Researcher: The target is a GatB/YqeY domain-containing protein from an Armatimonadota bacterium, possibly just one domain of it. The binder is an antibody Fv, numbered sequentially along each chain.

Target: MSIYSQIQADMVAALKARDSERRAALSFLFSELKAVAVEKGDRTDLPDTDATSVLQKQKKSLDETLKSAEDGNREDLATKTRYEIALIGEYLPQAPSEQEVDAVVRAVIADMNATSMRDMGKVMAEVSHRLAGVDKSVLSGVVKKLLA

Starting design: VH: DVQLQESGPSLVKPSQTLSLTCSVTGDSITRRAWSWIRKFPGNRLEYMGYVNIIGQGSYNPSLKSRISITRDTSKNQYYLDLNSVTTEDTATYYCANRSLEYWGQGTLVTVSA VL: DIVLTQSPATLSVTPGNSVSLSCRASQSIRKLLHWYQQKSHESPRLLIKFATESMSGIPSRFSGSGSGTDFTLSINSVETEDFGMYFCQQTDVYTYTFGGGTKLEIK

Co-folded model of the target and the binder:
Amino acid sequence: MSIYSQIQADMVAALKARDSERRAALSFLFSELKAVAVEKGDRTDLPDTDATSVLQKQKKSLDETLKSAEDGNREDLATKTRYEIALIGEYLPQAPSEQEVDAVVRAVIADMNATSMRDMGKVMAEVSHRLAGVDKSVLSGVVKKLLA
Amino acid sequence: DVQLQESGPSLVKPSQTLSLTCSVTGDSITRRAWSWIRKFPGNRLEYMGYVNIIGQGSYNPSLKSRISITRDTSKNQYYLDLNSVTTEDTATYYCANRSLEYWGQGTLVTVSA
Amino acid sequence: DIVLTQSPATLSVTPGNSVSLSCRASQSIRKLLHWYQQKSHESPRLLIKFATESMSGIPSRFSGSGSGTDFTLSINSVETEDFGMYFCQQTDVYTYTFGGGTKLEIK
């Protein structure tokens, strides 16, 4: 079952269980997934790679909201945001460690015989594909460091 | 009520694979991510990893070459496989959901020749 | 890895007195710190999540505080059922880690 279909099913189950907080959070996540599915021309499903990207983008936005809420001492907002971040984590694998990222980037550089910043584009394309769960700004930083 | 129960051998020889089962009742395992935790002699706890809602495993890097966490949705069970065990893998093993709100009773596994 | 240091290692208390248990992180983990109780021959029990949020059914004498690197679990008027091990856990940084524990024992 896809992430898209699972979130839709879990939203229905939360409604049946009268879990309004969970249902509201899942409804928002599903609306984000559906917007991307519509954009790609398939209103009924979304590939897991695309769904993962949507969830990771939403998690990043929620991390920023959480930082703002904590800095502003808005504990009700912070509590809600932590719940939402934890919920997204149920659908995502653990992010790779810095050591795992470094190892993959080194392997791609070696496989492509990349030697300079001229090779940045092709290295980034392959690294992004192998490490789909990692923020591209983090990947680009590691690639720049190892190509410099 | 969600309930978890570990099962498997209590004694494993070095170099063998430790294989444990967690049986879940009161919820479908497709609705949550599920984890394994172990407690060593001396009260040190280690988070071993989890399997997410769609069946993907994520592992502690210190175990990554030896560990596999999988599930069987038709049996409502998920599994720990830990390869090439040594006496240092002797611990009480717990299954739990990812947020560690629900825990099994724990099962002591001793690795000894 | 994030190291969580719990102190004291053992805390002896007479029932009715109040205690505070410390957990210190090697770097900021914001409020992504959780407290567990484990009594003899039992599984761990989640008491407090996100530093301050009590789980349903946890007695009000338990409370959590702190953020960043310094966290405290407070138990007001300790009862005999409270004796056991207490662990903190962080979930901010891959890999999730636990503290070494504090044993709460009767004086």

Where is the site?

Modeller: It spans several helices and an adjoining loop, around target Gln6, Arg82 and Glu90 through Gln94. All structures and binding changes here are computed predictions, not laboratory measurements.

Researcher: The first trial puts threonine in place of VH Ser58 and valine in place of VL Phe50. What happens?

Modeller: Ser58 touches target Pro93 and hydrogen-bonds to the Gln94 backbone, while Phe50 rests against target Arg82. Predicted affinity falls sharply, so the starting design remains the parent, our best so far. No reliable pose emerges; threonine's branch may crowd the loop, or the aromatic ring may be missed.

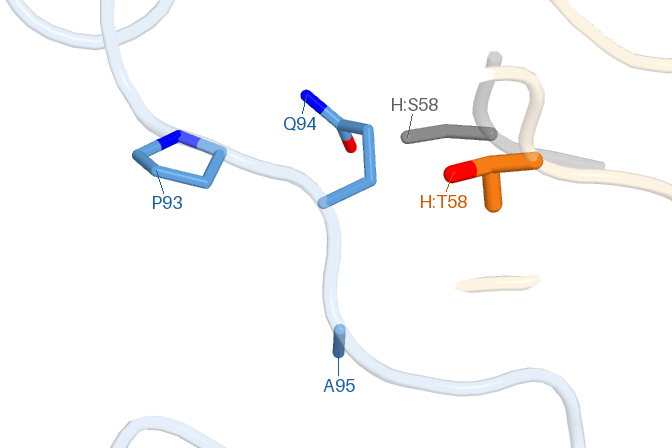
Threonine (orange) in place of VH Ser58 (gray), with target Pro93, Gln94 and Ala95 (blue). In every panel, a dashed line is a polar contact in that particular model; the discussion ignores those that don't recur across predictions.

Researcher: What about leucine in place of VH Thr30 and phenylalanine in place of VH Ile54?

Modeller: Thr30 grazes target Gln6, and Ile54 leans on target Ile3. The pair comes out far behind in the prediction. Its placement is uncertain, but phenylalanine may be too bulky there.

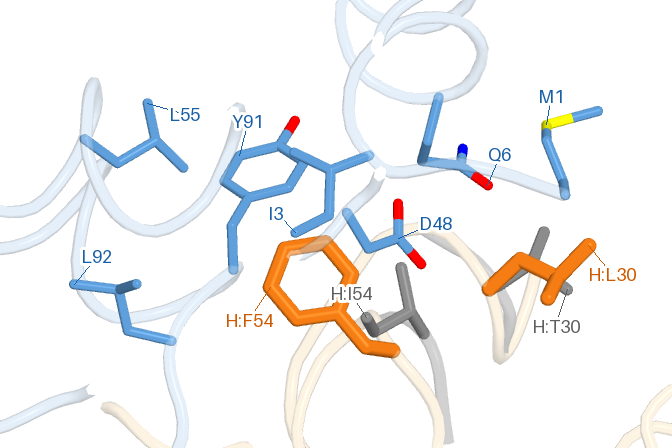
Leucine in place of VH Thr30 and phenylalanine in place of VH Ile54, overlaid on the parent's pose near target Ile3 and Gln6.

Researcher: And tyrosine in place of VH Arg31, with glycine in place of VH Arg98?

Modeller: These arginines form salt bridges with target Asp10 and Glu90, respectively. The change is predicted to diminish binding greatly. No dependable structure results, though neither new residue can pair charges with those acids.

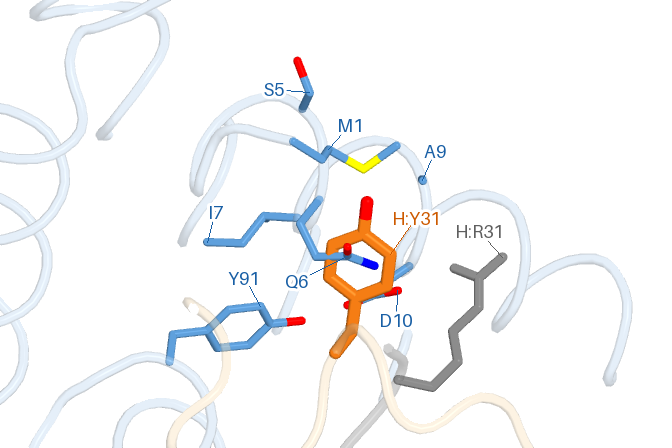
Tyrosine in place of VH Arg31, overlaid on the parent's pose near target Gln6 and Asp10.

Researcher: Next is valine in place of VH Ile53 and phenylalanine in place of VL Tyr94.

Modeller: Ile53 nestles against target Gln6, Glu90 and Tyr91, bonding backbone to backbone with Glu90. Tyr94 lies against target Gln94. Predicted affinity rises, making this the parent. Both smaller residues keep those contacts, which leaves the gain unexplained.

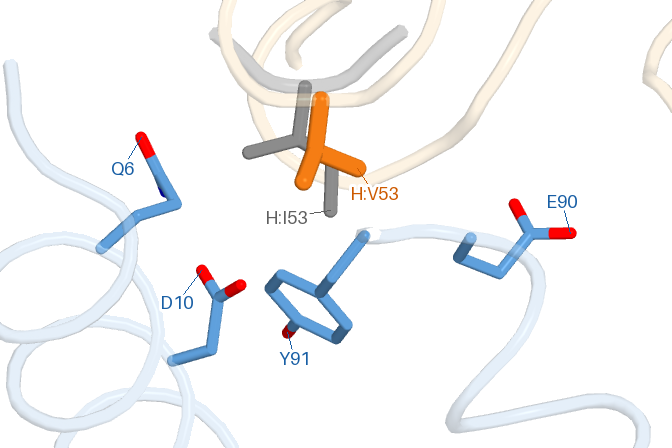
Valine in place of VH Ile53, with target Gln6, Glu90 and Tyr91.

Researcher: How about isoleucine in place of VH Val53 and histidine in place of VH Ser99?

Modeller: Val53 occupies that same patch, and Ser99 has no lasting target contact. This is predicted to be very harmful, with no trustworthy pose. Since isoleucine fits in the starting design, histidine is the likelier cause.

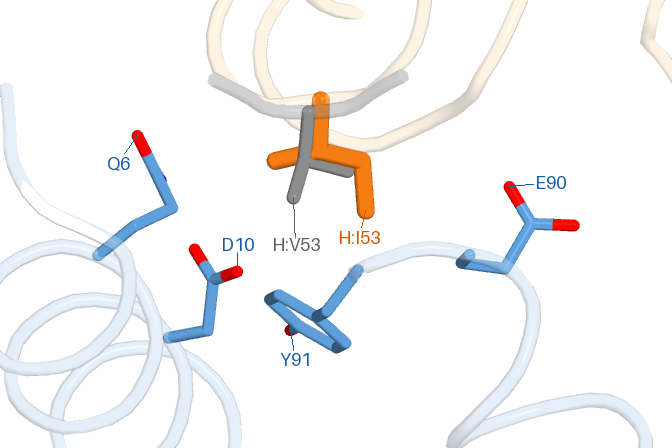
Isoleucine in place of VH Val53, with target Gln6, Glu90 and Tyr91.

Researcher: And, all in VH, isoleucine in place of Val53, leucine in place of Gln56 and lysine in place of Arg98?

Modeller: Val53 meets target Tyr91, and Gln56 touches target Pro93. Arg98 pairs with target Glu90 and hydrogen-bonds to the Ala86 backbone. Predicted affinity falls steeply, and the docking is unresolved. Lysine keeps the charge but perhaps cannot reproduce arginine's spread of hydrogen bonds; leucine could also contribute.

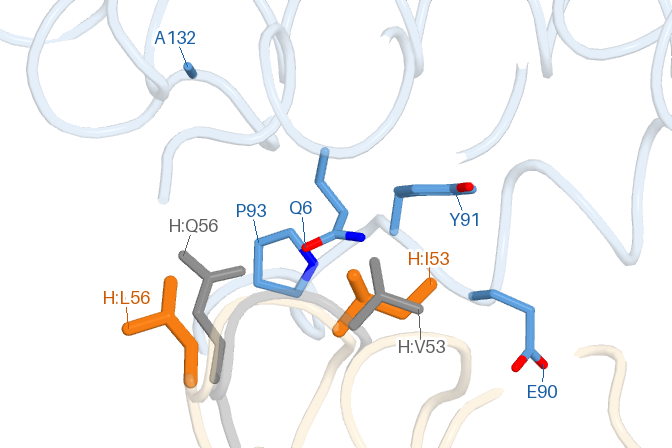
Isoleucine in place of VH Val53 and leucine in place of VH Gln56, with target Glu90, Tyr91 and Pro93.

Researcher: What of arginine in place of VL Lys31 and proline in place of VL Thr95?

Modeller: Lys31 sits near the like charge of target Arg82, while Thr95 makes no consistent contact. The pair is predicted to boost binding and carries forward. Arg31, still near Arg82, touches target Glu70 and forms a salt bridge with Glu75, although VL Glu53 stops packing against target Thr79. Arginine's reach may help, or proline, still without steady contact, may stiffen its loop.

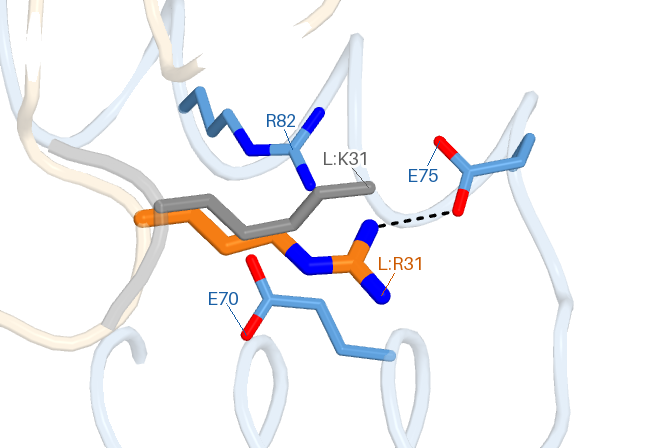
Arginine in place of VL Lys31, with target Glu70, Glu75 and Arg82.

Researcher: Now lysine in place of VH Arg31, proline in place of VH Ile54 and glutamate in place of VL Phe50?

Modeller: In this parent, VH Arg31 lies near target Arg22, Ile54 touches target Ile3 and Gln6, and Phe50 meets target Arg82. The variant comes out ahead in the prediction and becomes the parent. The pose shifts: Pro54 adds target Tyr91, Lys31 only brushes Arg22, and VH Gln56 trades target Pro93 for a hydrogen bond to Asp48. These changes may outweigh Glu50 approaching the like charge of target Glu70 and VL Arg31 losing target Glu75.

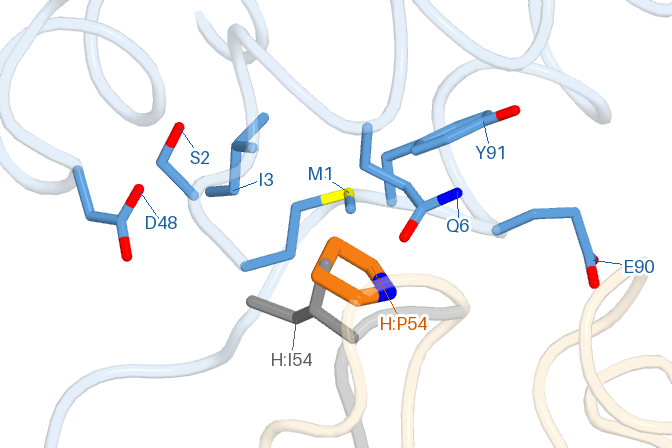
Proline in place of VH Ile54, with target Ile3, Gln6 and Tyr91.

Researcher: What follows from leucine in place of VH Ser58 and lysine in place of VL Arg30?

Modeller: Ser58 bonds to the target's Gln94 backbone, and Arg30 pairs with target Asp63, near Lys59. Predicted affinity falls a long way. In a shifted pose, Leu58 touches target Pro93 and Gln94, Lys30 touches target Leu66, and VH Tyr50 loses hydrogen bonds to target Leu92 and Gln94. The new contacts probably cannot repay the lost polar ones.

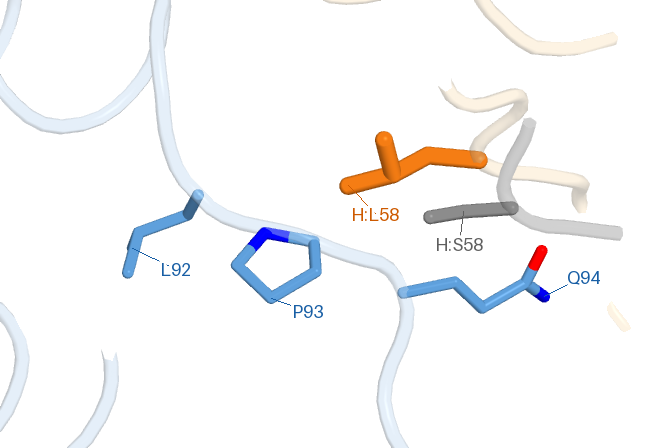
Leucine in place of VH Ser58, with target Leu92, Pro93 and Gln94.

Researcher: And asparagine in place of VL Arg31, with tyrosine in place of VL Phe94?

Modeller: Arg31 now forms a salt bridge with target Glu70, and Phe94 rests on target Gln94. This is predicted to be harmful. Tyrosine keeps the packing, but the short, neutral asparagine finds no stable partner, so the missing bridge is a plausible cause.

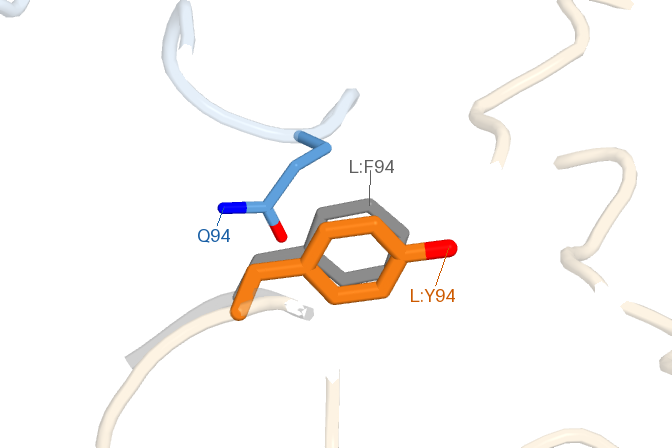
Tyrosine in place of VL Phe94, with target Gln94.

Researcher: Consider phenylalanine in place of VH Tyr50, asparagine in place of VH Pro54 and proline in place of VL Glu50.

Modeller: Tyr50 hydrogen-bonds to target Leu92 and Gln94, Pro54 covers target Ile3, Gln6 and Tyr91, and Glu50 neighbors target Glu70. The trio comes out far behind in the prediction, without a credible pose. Losing the hydroxyl or proline's packing could matter, as could a distorted VL loop.

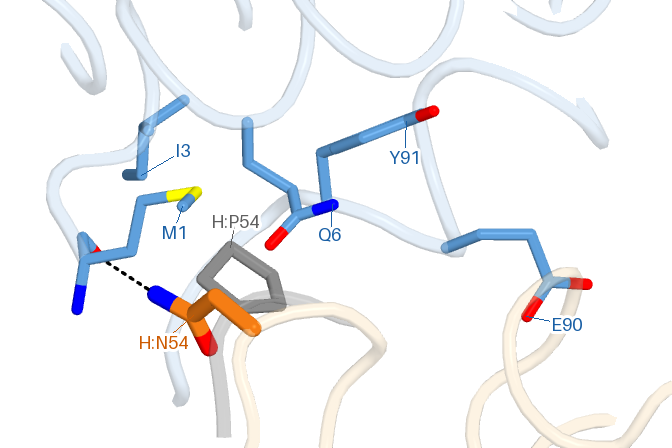
Asparagine in place of VH Pro54, with target Ile3, Gln6 and Tyr91.

Researcher: What about proline in place of VH Arg32 and glutamate in place of VH Pro54?

Modeller: Arg32 skims target Glu90, while Pro54 sits against target Ile3, Gln6 and Tyr91. This is predicted to diminish binding severely. The geometry is uncertain, but a charge may suit that partly nonpolar patch poorly, and the new proline may bend its loop.

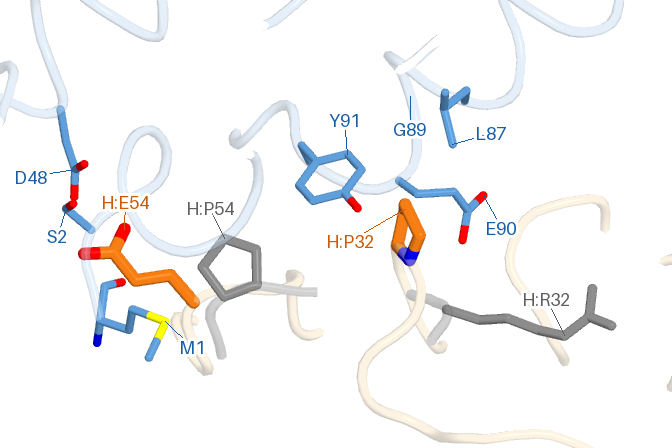
Proline in place of VH Arg32 and glutamate in place of VH Pro54, overlaid on the parent's pose near target Asp48, Glu90 and Tyr91.

Researcher: And arginine in place of VH Gln56, with methionine in place of VL Phe94?

Modeller: Gln56 bonds to target Asp48, and Phe94 contacts target Gln94. Predicted affinity falls heavily, with no convincing arrangement. Arginine may be too long despite its complementary charge, or methionine may substitute poorly for a flat ring.

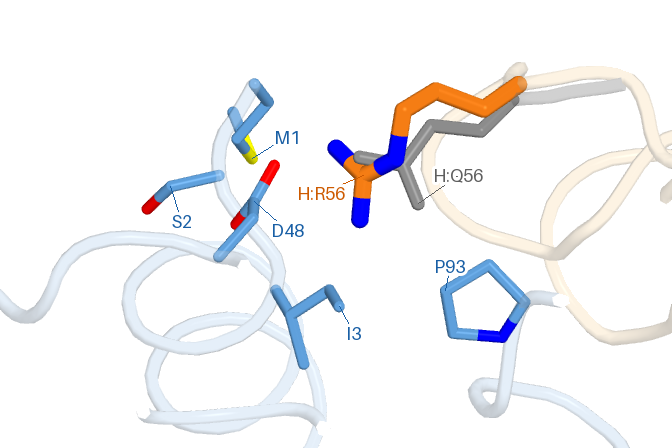
Arginine in place of VH Gln56, overlaid on the parent's pose near target Ile3 and Asp48.

Researcher: How do tyrosine in place of VH Gln56 and threonine in place of VH Arg98 fare?

Modeller: Gln56 holds target Asp48, while Arg98 engages target Glu90 and the Ala86 and Gly89 backbones. The pair is predicted to be very harmful. No pose is dependable, but threonine presumably lacks the reach and charge for that network, and tyrosine may add crowding.

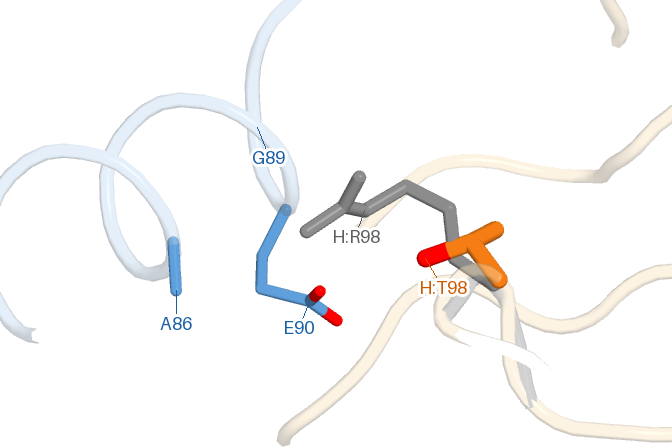
Threonine in place of VH Arg98, overlaid on the parent's pose near target Ala86, Gly89 and Glu90.

Researcher: What about isoleucine in place of VH Val53 and glutamine in place of VL Glu53?

Modeller: Val53 touches target Gln6, Glu90 and Tyr91, and Glu53 forms a salt bridge with target Arg82. Predicted affinity rises, and both replacements stay. Isoleucine keeps valine's contacts, glutamine lies against Arg82, and VL Tyr96 gains a hydrogen bond to target Gln94. VL Glu50 no longer sits close to target Glu70, so reduced repulsion may contribute.

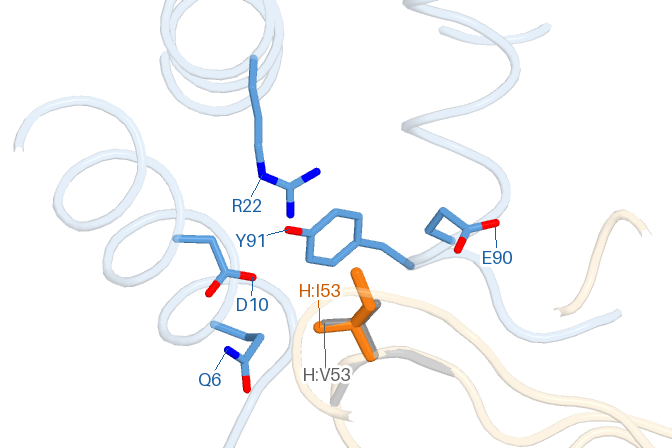
Isoleucine in place of VH Val53, with target Gln6, Glu90 and Tyr91.

Researcher: Which design is best overall?

Modeller: That last one, which comes out far ahead of the start in the prediction: VH: DVQLQESGPSLVKPSQTLSLTCSVTGDSITKRAWSWIRKFPGNRLEYMGYVNIPGQGSYNPSLKSRISITRDTSKNQYYLDLNSVTTEDTATYYCANRSLEYWGQGTLVTVSA VL: DIVLTQSPATLSVTPGNSVSLSCRASQSIRRLLHWYQQKSHESPRLLIKEATQSMSGIPSRFSGSGSGTDFTLSINSVETEDFGMYFCQQTDVFPYTFGGGTKLEIK

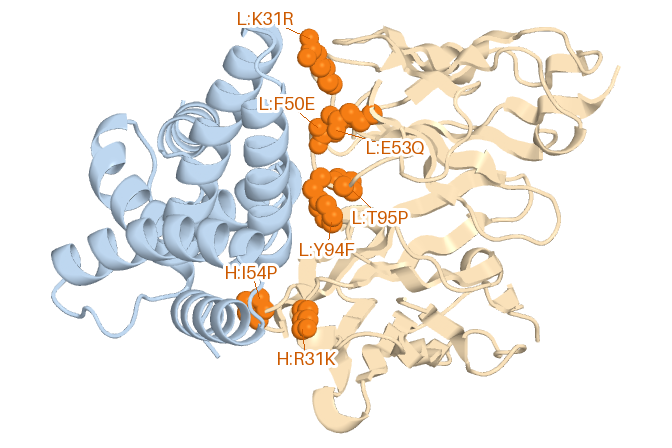
The final complex, with the target pale blue, the binder pale orange and side chains differing from the start as orange spheres.

Researcher: So what does this target want?

Modeller: The predictions favor VH Arg98 against target Glu90, hydroxyls at VH Tyr50 and Ser58 for the target's Leu92 to Gln94 loop, and aromatic VL Phe94 and Tyr96 beside Gln94. They favor compact nonpolar residues near target Gln6 and Tyr91, with isoleucine or valine at VH 53 and proline at VH 54, and neutral VH Gln56 toward target Asp48. VL Arg30 and Arg31 supply long, positive partners for target Asp63 and Glu70.

They disfavor replacing VH Arg98, enlarging VH Ser58, or putting bulky or polar residues at VH 54. Because every trial combines replacements, each single-position preference remains an inference.